# Nanobody design review: hypoxanthine phosphoribosyltransferase

Target, hypoxanthine phosphoribosyltransferase from the Terrabacteria group: MNNDILKVLYSTEQIDEACKRLGKQIQKVYADKVPVVIGVLKGATFFMSDIVRQADTYMEIDFIDVSSYHGTTQSSGKVDLVTDISTDVSGRDVLIIEDIVDTGRTLKFLMDNLTKRGARSIKVCTLLDKPAGRQLEANSDFIGFEVPNEFVVGYGLDYDEKYRNLPYIGVLKPEIYTNN

Starting nanobody, numbered sequentially along the chain: EVQLVESGGGLVQAGDSLRLSCTASGRTLSNLVVAWFRQAPGKEREFVSVIRLKRGDTDYADSVRGRFSISADSAKNTVYLQMNSLKPEDTAVYYCAVTPPRSSGFYQTEGEFLHWGQGTQVTVSS

Predicted starting complex, target first:
């Protein structure tokens, strides 16, 4: 696995430092509120697990999976729920944990869905933000890192379901998905 | 680096067919996702069709399903979009783009596409 990585963008240590920073911010914002913290499967699995353990405040944890239609769900205007939350979010403060946000379309779907379910507030924490001038929703409330326009893997991010378990974020060598 | 060039656009009448080509250079397309997008004047760019090259899986926007067909010729390093029964609302600049696959599907977001062609104009008159 490591030999397939062109360069490390964010080391394990840099990720740990970001999770501590974000956890402290979340702890401050949600003091005494008991938020429902929802991780978006599968990409946010490790990030969600690491960040919630850095916020010393009461919370409830849940997961949602919306990756149902071969990666085209946002383009067709339909997003399908593969795994829904079990927690009733009516009147609750909700924090969504995402792995990457670039166009914001999946995030918009989730926010609309949870609003219709009666969530009192919805905020977003994203590990990676792609500053895209062409389709900004500007809705991430907590951001780990900005990522360049490269195909990145690790710490939950995959290539064809592989590399999710790398403990860092890196750029995949082009030779893995192309030929010379 | 991968460079993409679209071709095959033009002016046609409603009901006509066109075949667009997206030819890659620099690297041979292998385990990649290739998608067609289109953008009409004053509108957001929208998804049209996608193919996952090694597996051969395809998908289409509802507005073109049954009329458009995406295919690939690995020997020519080219992806095609066959557009049948064209309508005036299909008028747009058509772009091809590539990204490595995410998850068990195609891609997660449009922002993941690393390489885009310059586009080819399709105009469908009534």

Every effect described here was computed from a predicted structure, and nothing was measured.

## CDR1 and CDR3 contacts

The first candidate combined R27H, N31L and R102H, and the predicted verdict was detrimental. H27 kept the contacts with target T178, but L31 traded a hydrogen bond to target Y159 for packing on Y177 and N179. H102 still lay against target F151 but lacked arginine's hydrogen bonds to the V152 and D158 backbone, probably for want of reach. The pose shifted.

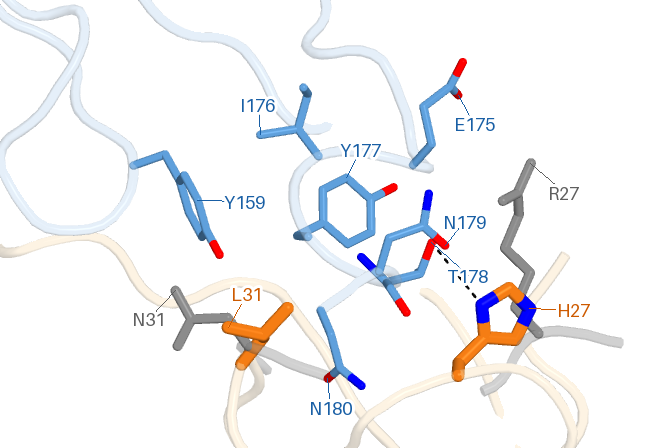
N31L and R27H near target Y159, Y177 and T178, with old side chains gray, new ones orange and target residues blue. Here and below, any dashes link polar atoms that lie close in one sampled model; some don't hold up in repeat predictions, and the text doesn't count them.

The computed effect of T99I, Y107I and G111L was unfavorable for binding. I99 gained packing on target F151, while I107 lost tyrosine's contact with target G71. In a shifted pose, L111 met target G133 and N149, giving up glycine's backbone hydrogen bonds to D102 and K130. Leucine may have suited this polar site poorly.

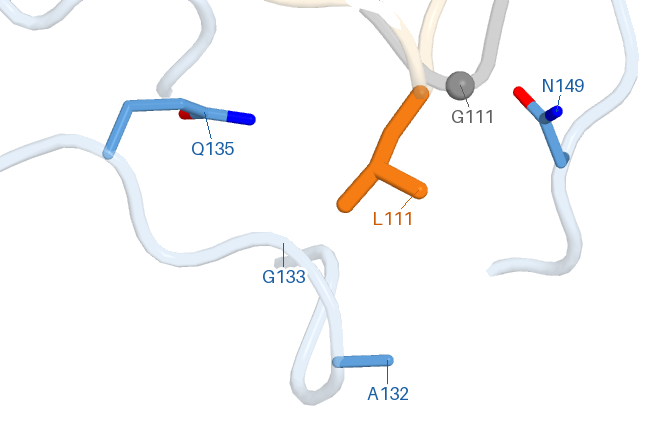
G111L near target G133 and N149, with the old binder laid onto the new pose.

The model suggested that S30R, F106Y and F113Y left affinity about where it was, so the starting design stayed. Y106 replaced a backbone hydrogen bond to target H70 with packing on G77, T103, R105 and Q135. R30 lost serine's packing on target T178, position 113 still had no steady contact, and the pose moved. Gains and losses may have cancelled.

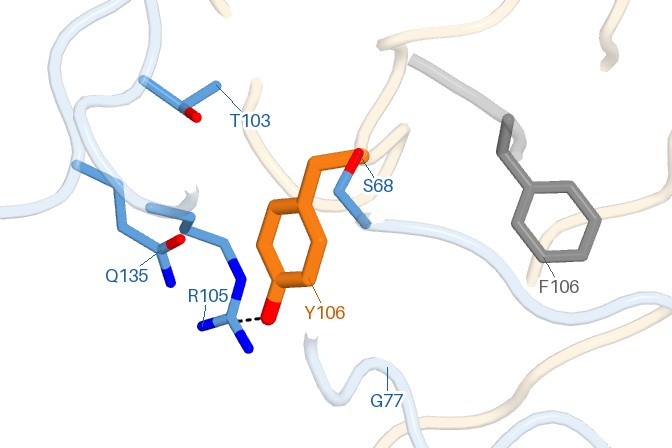
F106Y near target G77, T103, R105 and Q135, with the old binder laid onto the new pose.

Against the target, the form with L32I, F106Y and T109D was predicted to perform better than the starting design, and became the best design so far. I32 packed on target Y177 as leucine had. As the pose shifted, Y106 settled against target S68, G77 and R105 and hydrogen bonded to the G77 backbone. Position 109 left target D102 and formed a salt bridge with R105, which binder E110 released. Either CDR3 mutation could have contributed.

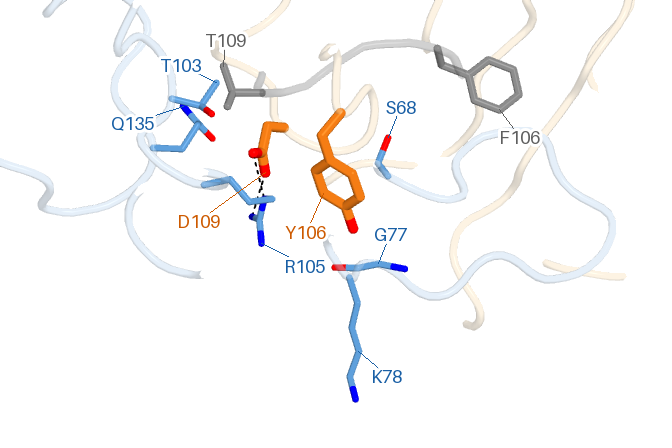
F106Y and T109D near target S68, G77 and R105, with the old binder laid onto the new pose.

## Around target Y159 and D160

For N31Y, D59Q and P100T, the predicted binding outlook was strongly negative. The binder could not be placed reliably, leaving no new contacts to interpret. Previously, N31 had hydrogen bonded to target Y159 and D160, P100 had nestled among target F151, Y159 and Y177, and D59 had only grazed target S75. Disruption at 31 or 100 seemed the likelier cause.

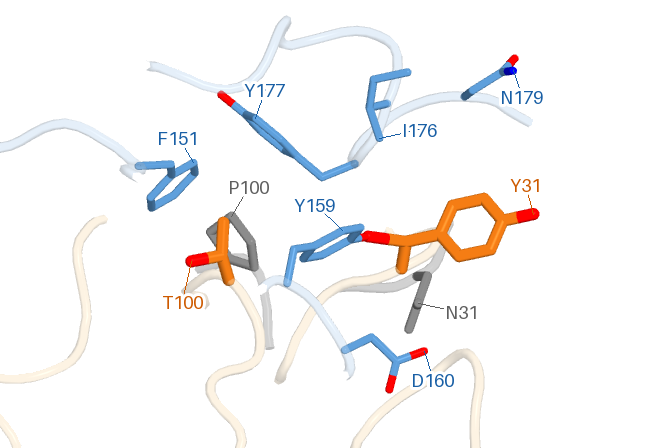
N31Y and P100T with target F151, Y159, D160 and Y177.

Engineered into the best design so far, L29D, P101W and G105Q loosened predicted binding. Position 29 went from marginal contact to none that held. W101 kept the backbone hydrogen bond with target D160 but packed on H70 and D160 instead of Y159, and binder N31 lost a hydrogen bond to that tyrosine. Q105 bonded to target D102 in place of S68. A weaker hold on target Y159 was one plausible cost.

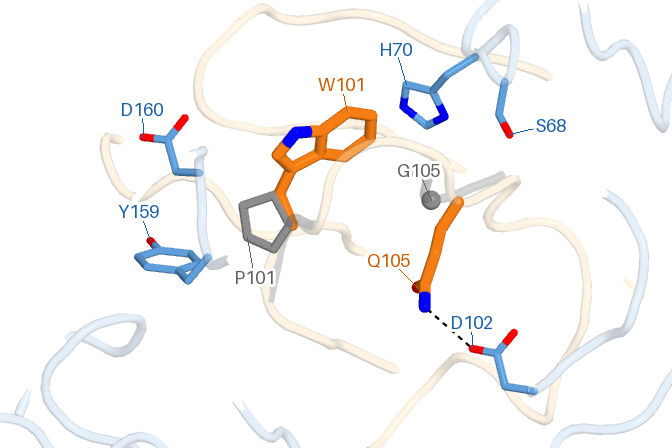
P101W and G105Q near target S68, H70, D102, Y159 and D160.

The candidate with S103I, D109Q and E112Q was judged detrimental in the prediction. Lacking a hydroxyl, I103 lost the side-chain hydrogen bonds to target D158 and R164 and packed on D160 and E161. Q109 gave up the salt bridge to target R105. Q112 turned a like-charge approach to target D102 into a hydrogen bond, which apparently could not offset those losses.

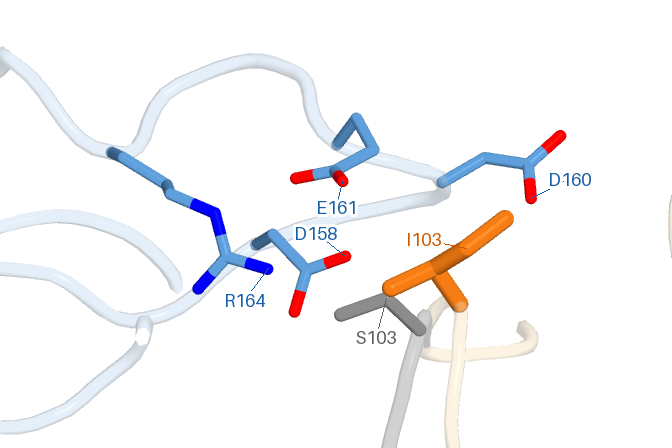
S103I among target D158, D160, E161 and R164.

## The target's C-terminal tail and D102

T28V, S30L and E112R had a favorable computed effect on binding, and all three were carried forward. V28 kept its backbone hydrogen bond with target N179 and added packing there. Where serine had bonded to the target Y177 backbone, L30 did so through its own backbone and lay against T178 and N179. R112 replaced the like-charge pairing at target D102 with a salt bridge. Both tail packing and charge reversal could explain the gain.

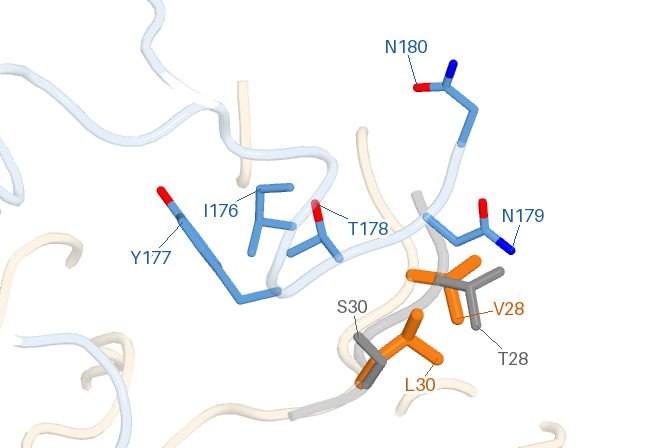
S30L and T28V along target Y177, T178 and N179.

## CDR3 and the neighboring target loops

The form carrying P101I, G105L and Y107L was predicted to perform worse than the best design so far. L105 made a backbone hydrogen bond to target S68 and L107 packed on target Y69, where both old residues had made little contact. However, I101 lost proline's packing on target Y159, as W101 had, while keeping the D160 contacts. Proline's ring may have both fitted that tyrosine and stiffened the loop.

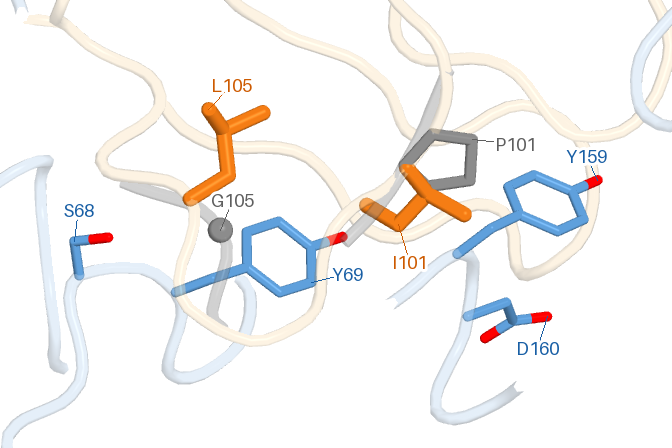
P101I and G105L near target S68, Y69, Y159 and D160.

With I32S, D59N and Y106T, the model suggested affinity far lower than before. S32 scarcely reached target Y177, and T106 lost tyrosine's hydrogen bond to target G77 and its packing on V79 and R105. Position 59 stayed peripheral. Shrinking two contacting side chains probably removed support from both CDR1 and CDR3, and the pose shifted.

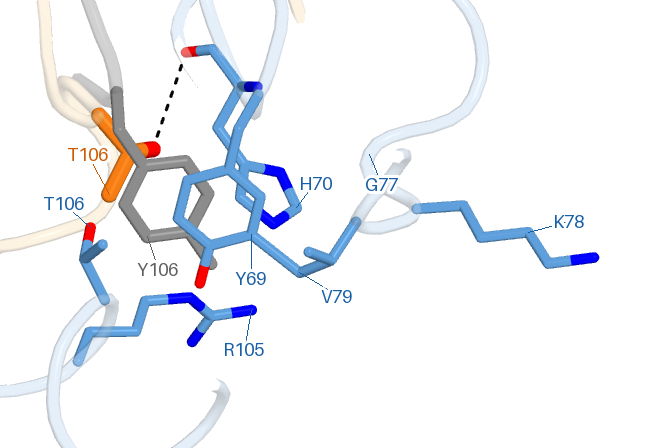
Binder Y106T near target G77, V79, R105 and T106.

Against the target, the Y106R and G111N form was predicted to outperform the best design so far, and replaced it. R106 exchanged tyrosine's contacts for salt bridges with target E98 and D102, a good chemical match for a long, positive side chain. N111 kept glycine's backbone hydrogen bond to target K130, added one to the V101 backbone and packed on T103. Binder framework residue E44 also gained contact with target L136. The two mutations' shares could not be separated.

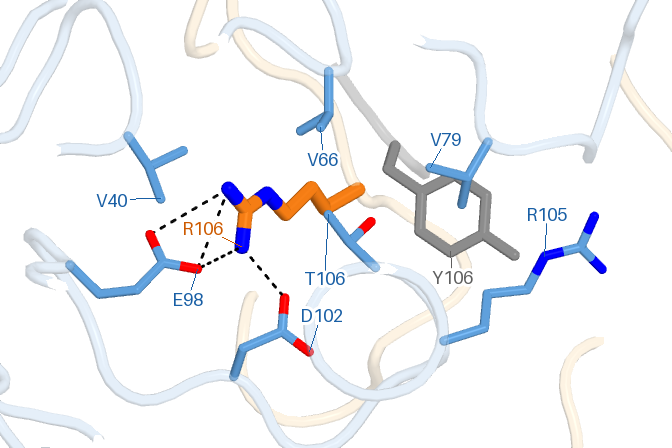
Binder Y106R near target E98, D102 and T106.

## Target Y159, the tail and the V101–R105 segment

The modelled binding outlook for N31Y, P101N and R102W was strongly negative. Y31 lost the hydrogen bonds to target Y159, D160 and Y177 and rested on N180. N101 left target Y159 and D160 for F151, and W102 bonded to target H70 instead of the V152 and D158 backbone. The pose shifted and backbone bonds to the target's tail broke, suggesting that the original residues had held the binder in register.

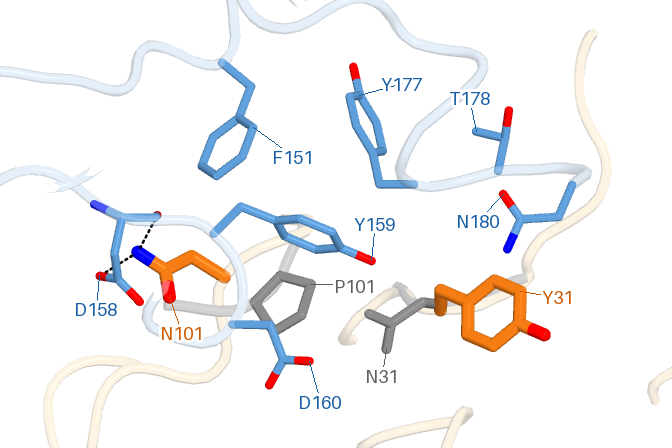
N31Y and P101N with target F151, Y159, D160 and N180.

Built into the best design so far, L30K, D109V and N111G weakened predicted binding. K30 kept leucine's tail contacts and added a hydrogen bond to target N179. V109 removed a like-charge approach to target D102 but also the hydrogen bonds to T103 and G104, while G111 lost the contacts with target V101 and T103. Those polar contacts probably mattered more than the relieved repulsion.

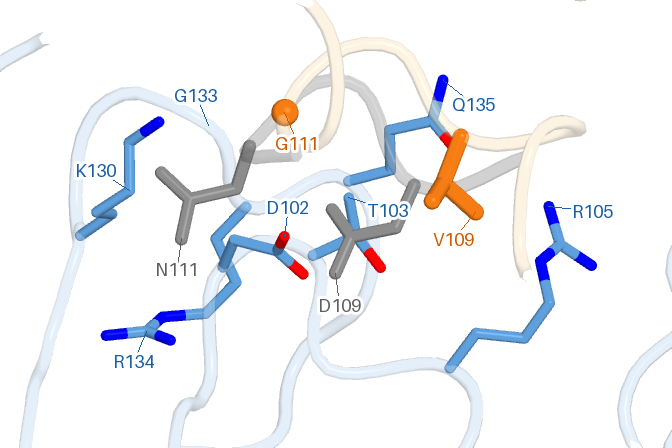
D109V and N111G near target D102, T103, R105 and K130.

For L30F, R106H and N111T, the computed verdict was severely detrimental. F30 still packed on the target's tail but lost the backbone bond with Y177. H106, shorter than arginine and mostly uncharged, formed neither salt bridge to target E98 or D102, plausibly a major cost. T111 kept packing on target T103 without the hydrogen bonds to V101 and K130.

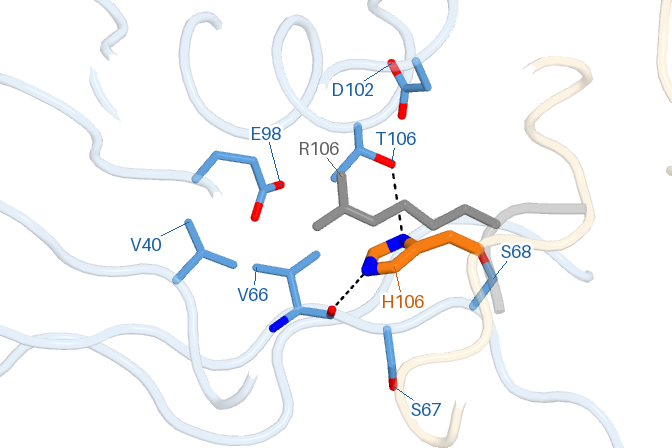
R106H near target V66, S67, E98 and D102.

## CDR3 at target F151 and T103

The predicted effect of P100R, S104R and Q108L was highly unfavorable, and no dependable pose emerged. Q108 had hydrogen bonded to target R105, which leucine's side chain cannot do, while S104 had merely brushed target S67. As with P100T, removing proline from target F151, Y159 and Y177 was a likely cause, though it was never tested alone.

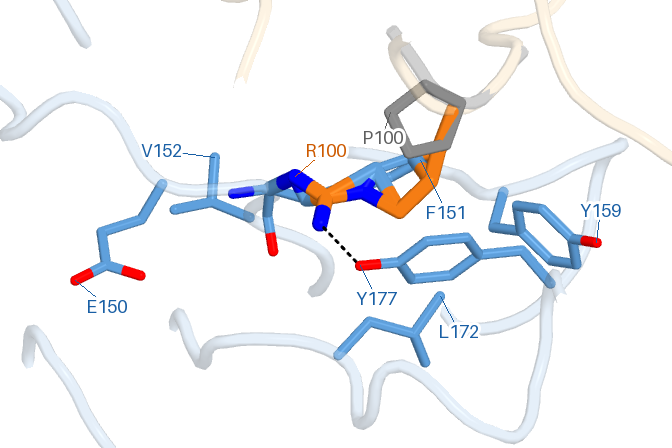
P100R with target F151, Y159 and Y177.

The model suggested that D109S, E110D and F113Q left affinity far lower than before. S109 hydrogen bonded to target D102 and G104 but lost aspartate's contacts with T103. Q113 lost the backbone bond to target K130, and position 110 remained marginal. These modest changes did not fully explain so large a drop.

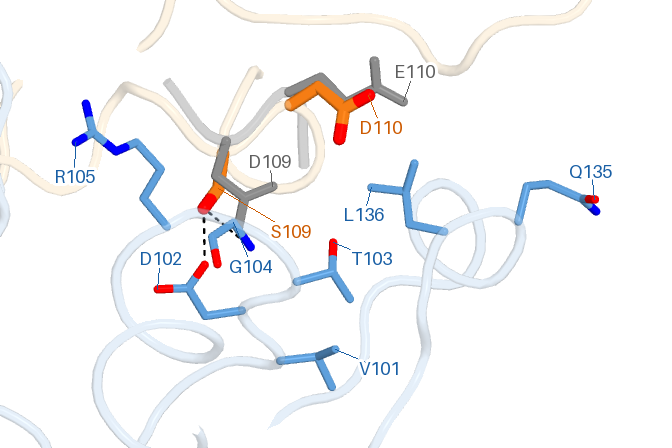
D109S and E110D near target D102, T103, G104 and Q135.

## What the target wants from a binder

The best design overall carried T28V, S30L, L32I, F106R, T109D, G111N and E112R. It was predicted to bind far better than the start, with a confidently modelled interface.

Its sequence: EVQLVESGGGLVQAGDSLRLSCTASGRVLLNIVVAWFRQAPGKEREFVSVIRLKRGDTDYADSVRGRFSISADSAKNTVYLQMNSLKPEDTAVYYCAVTPPRSSGRYQDENRFLHWGQGTQVTVSS

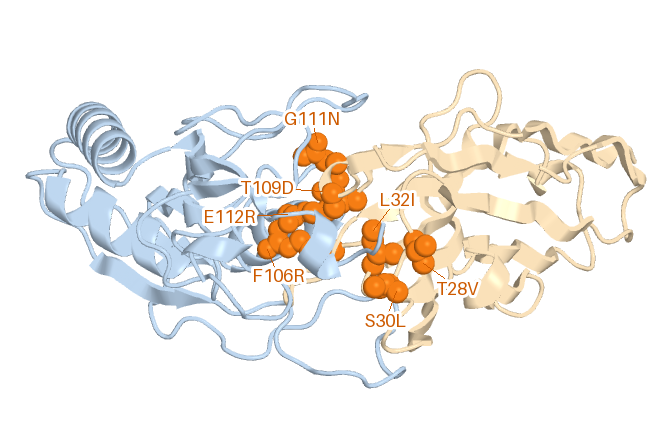
The whole final complex, target pale blue and binder pale orange, with side chains that differ from the start as orange spheres.

Because mutations came in groups, preferences at single positions remained inferences. The predictions favored keeping the binder's core: P100 against target F151, Y159 and Y177, P101 and N31 at target Y159 and D160, R102 reaching the target V152 and D158 backbone, and the S103 hydroxyl beside target D158.

Near the target's acidic E98 and D102, they favored arginines at binder 106 and 112. Along target V101–G104, they favored the compact hydrogen-bonding side chains of binder D109 and N111. At the target's tail, aliphatic V28, L30 and I32 supplied packing alongside backbone hydrogen bonds.

The predictions disfavored candidates that replaced either proline or R102, put bulky residues at binder 31, shrank 32 or 106, or removed hydrogen bonds at 103, 109 and 111. Added hydrophobic contact generally did not make up for lost polar anchors.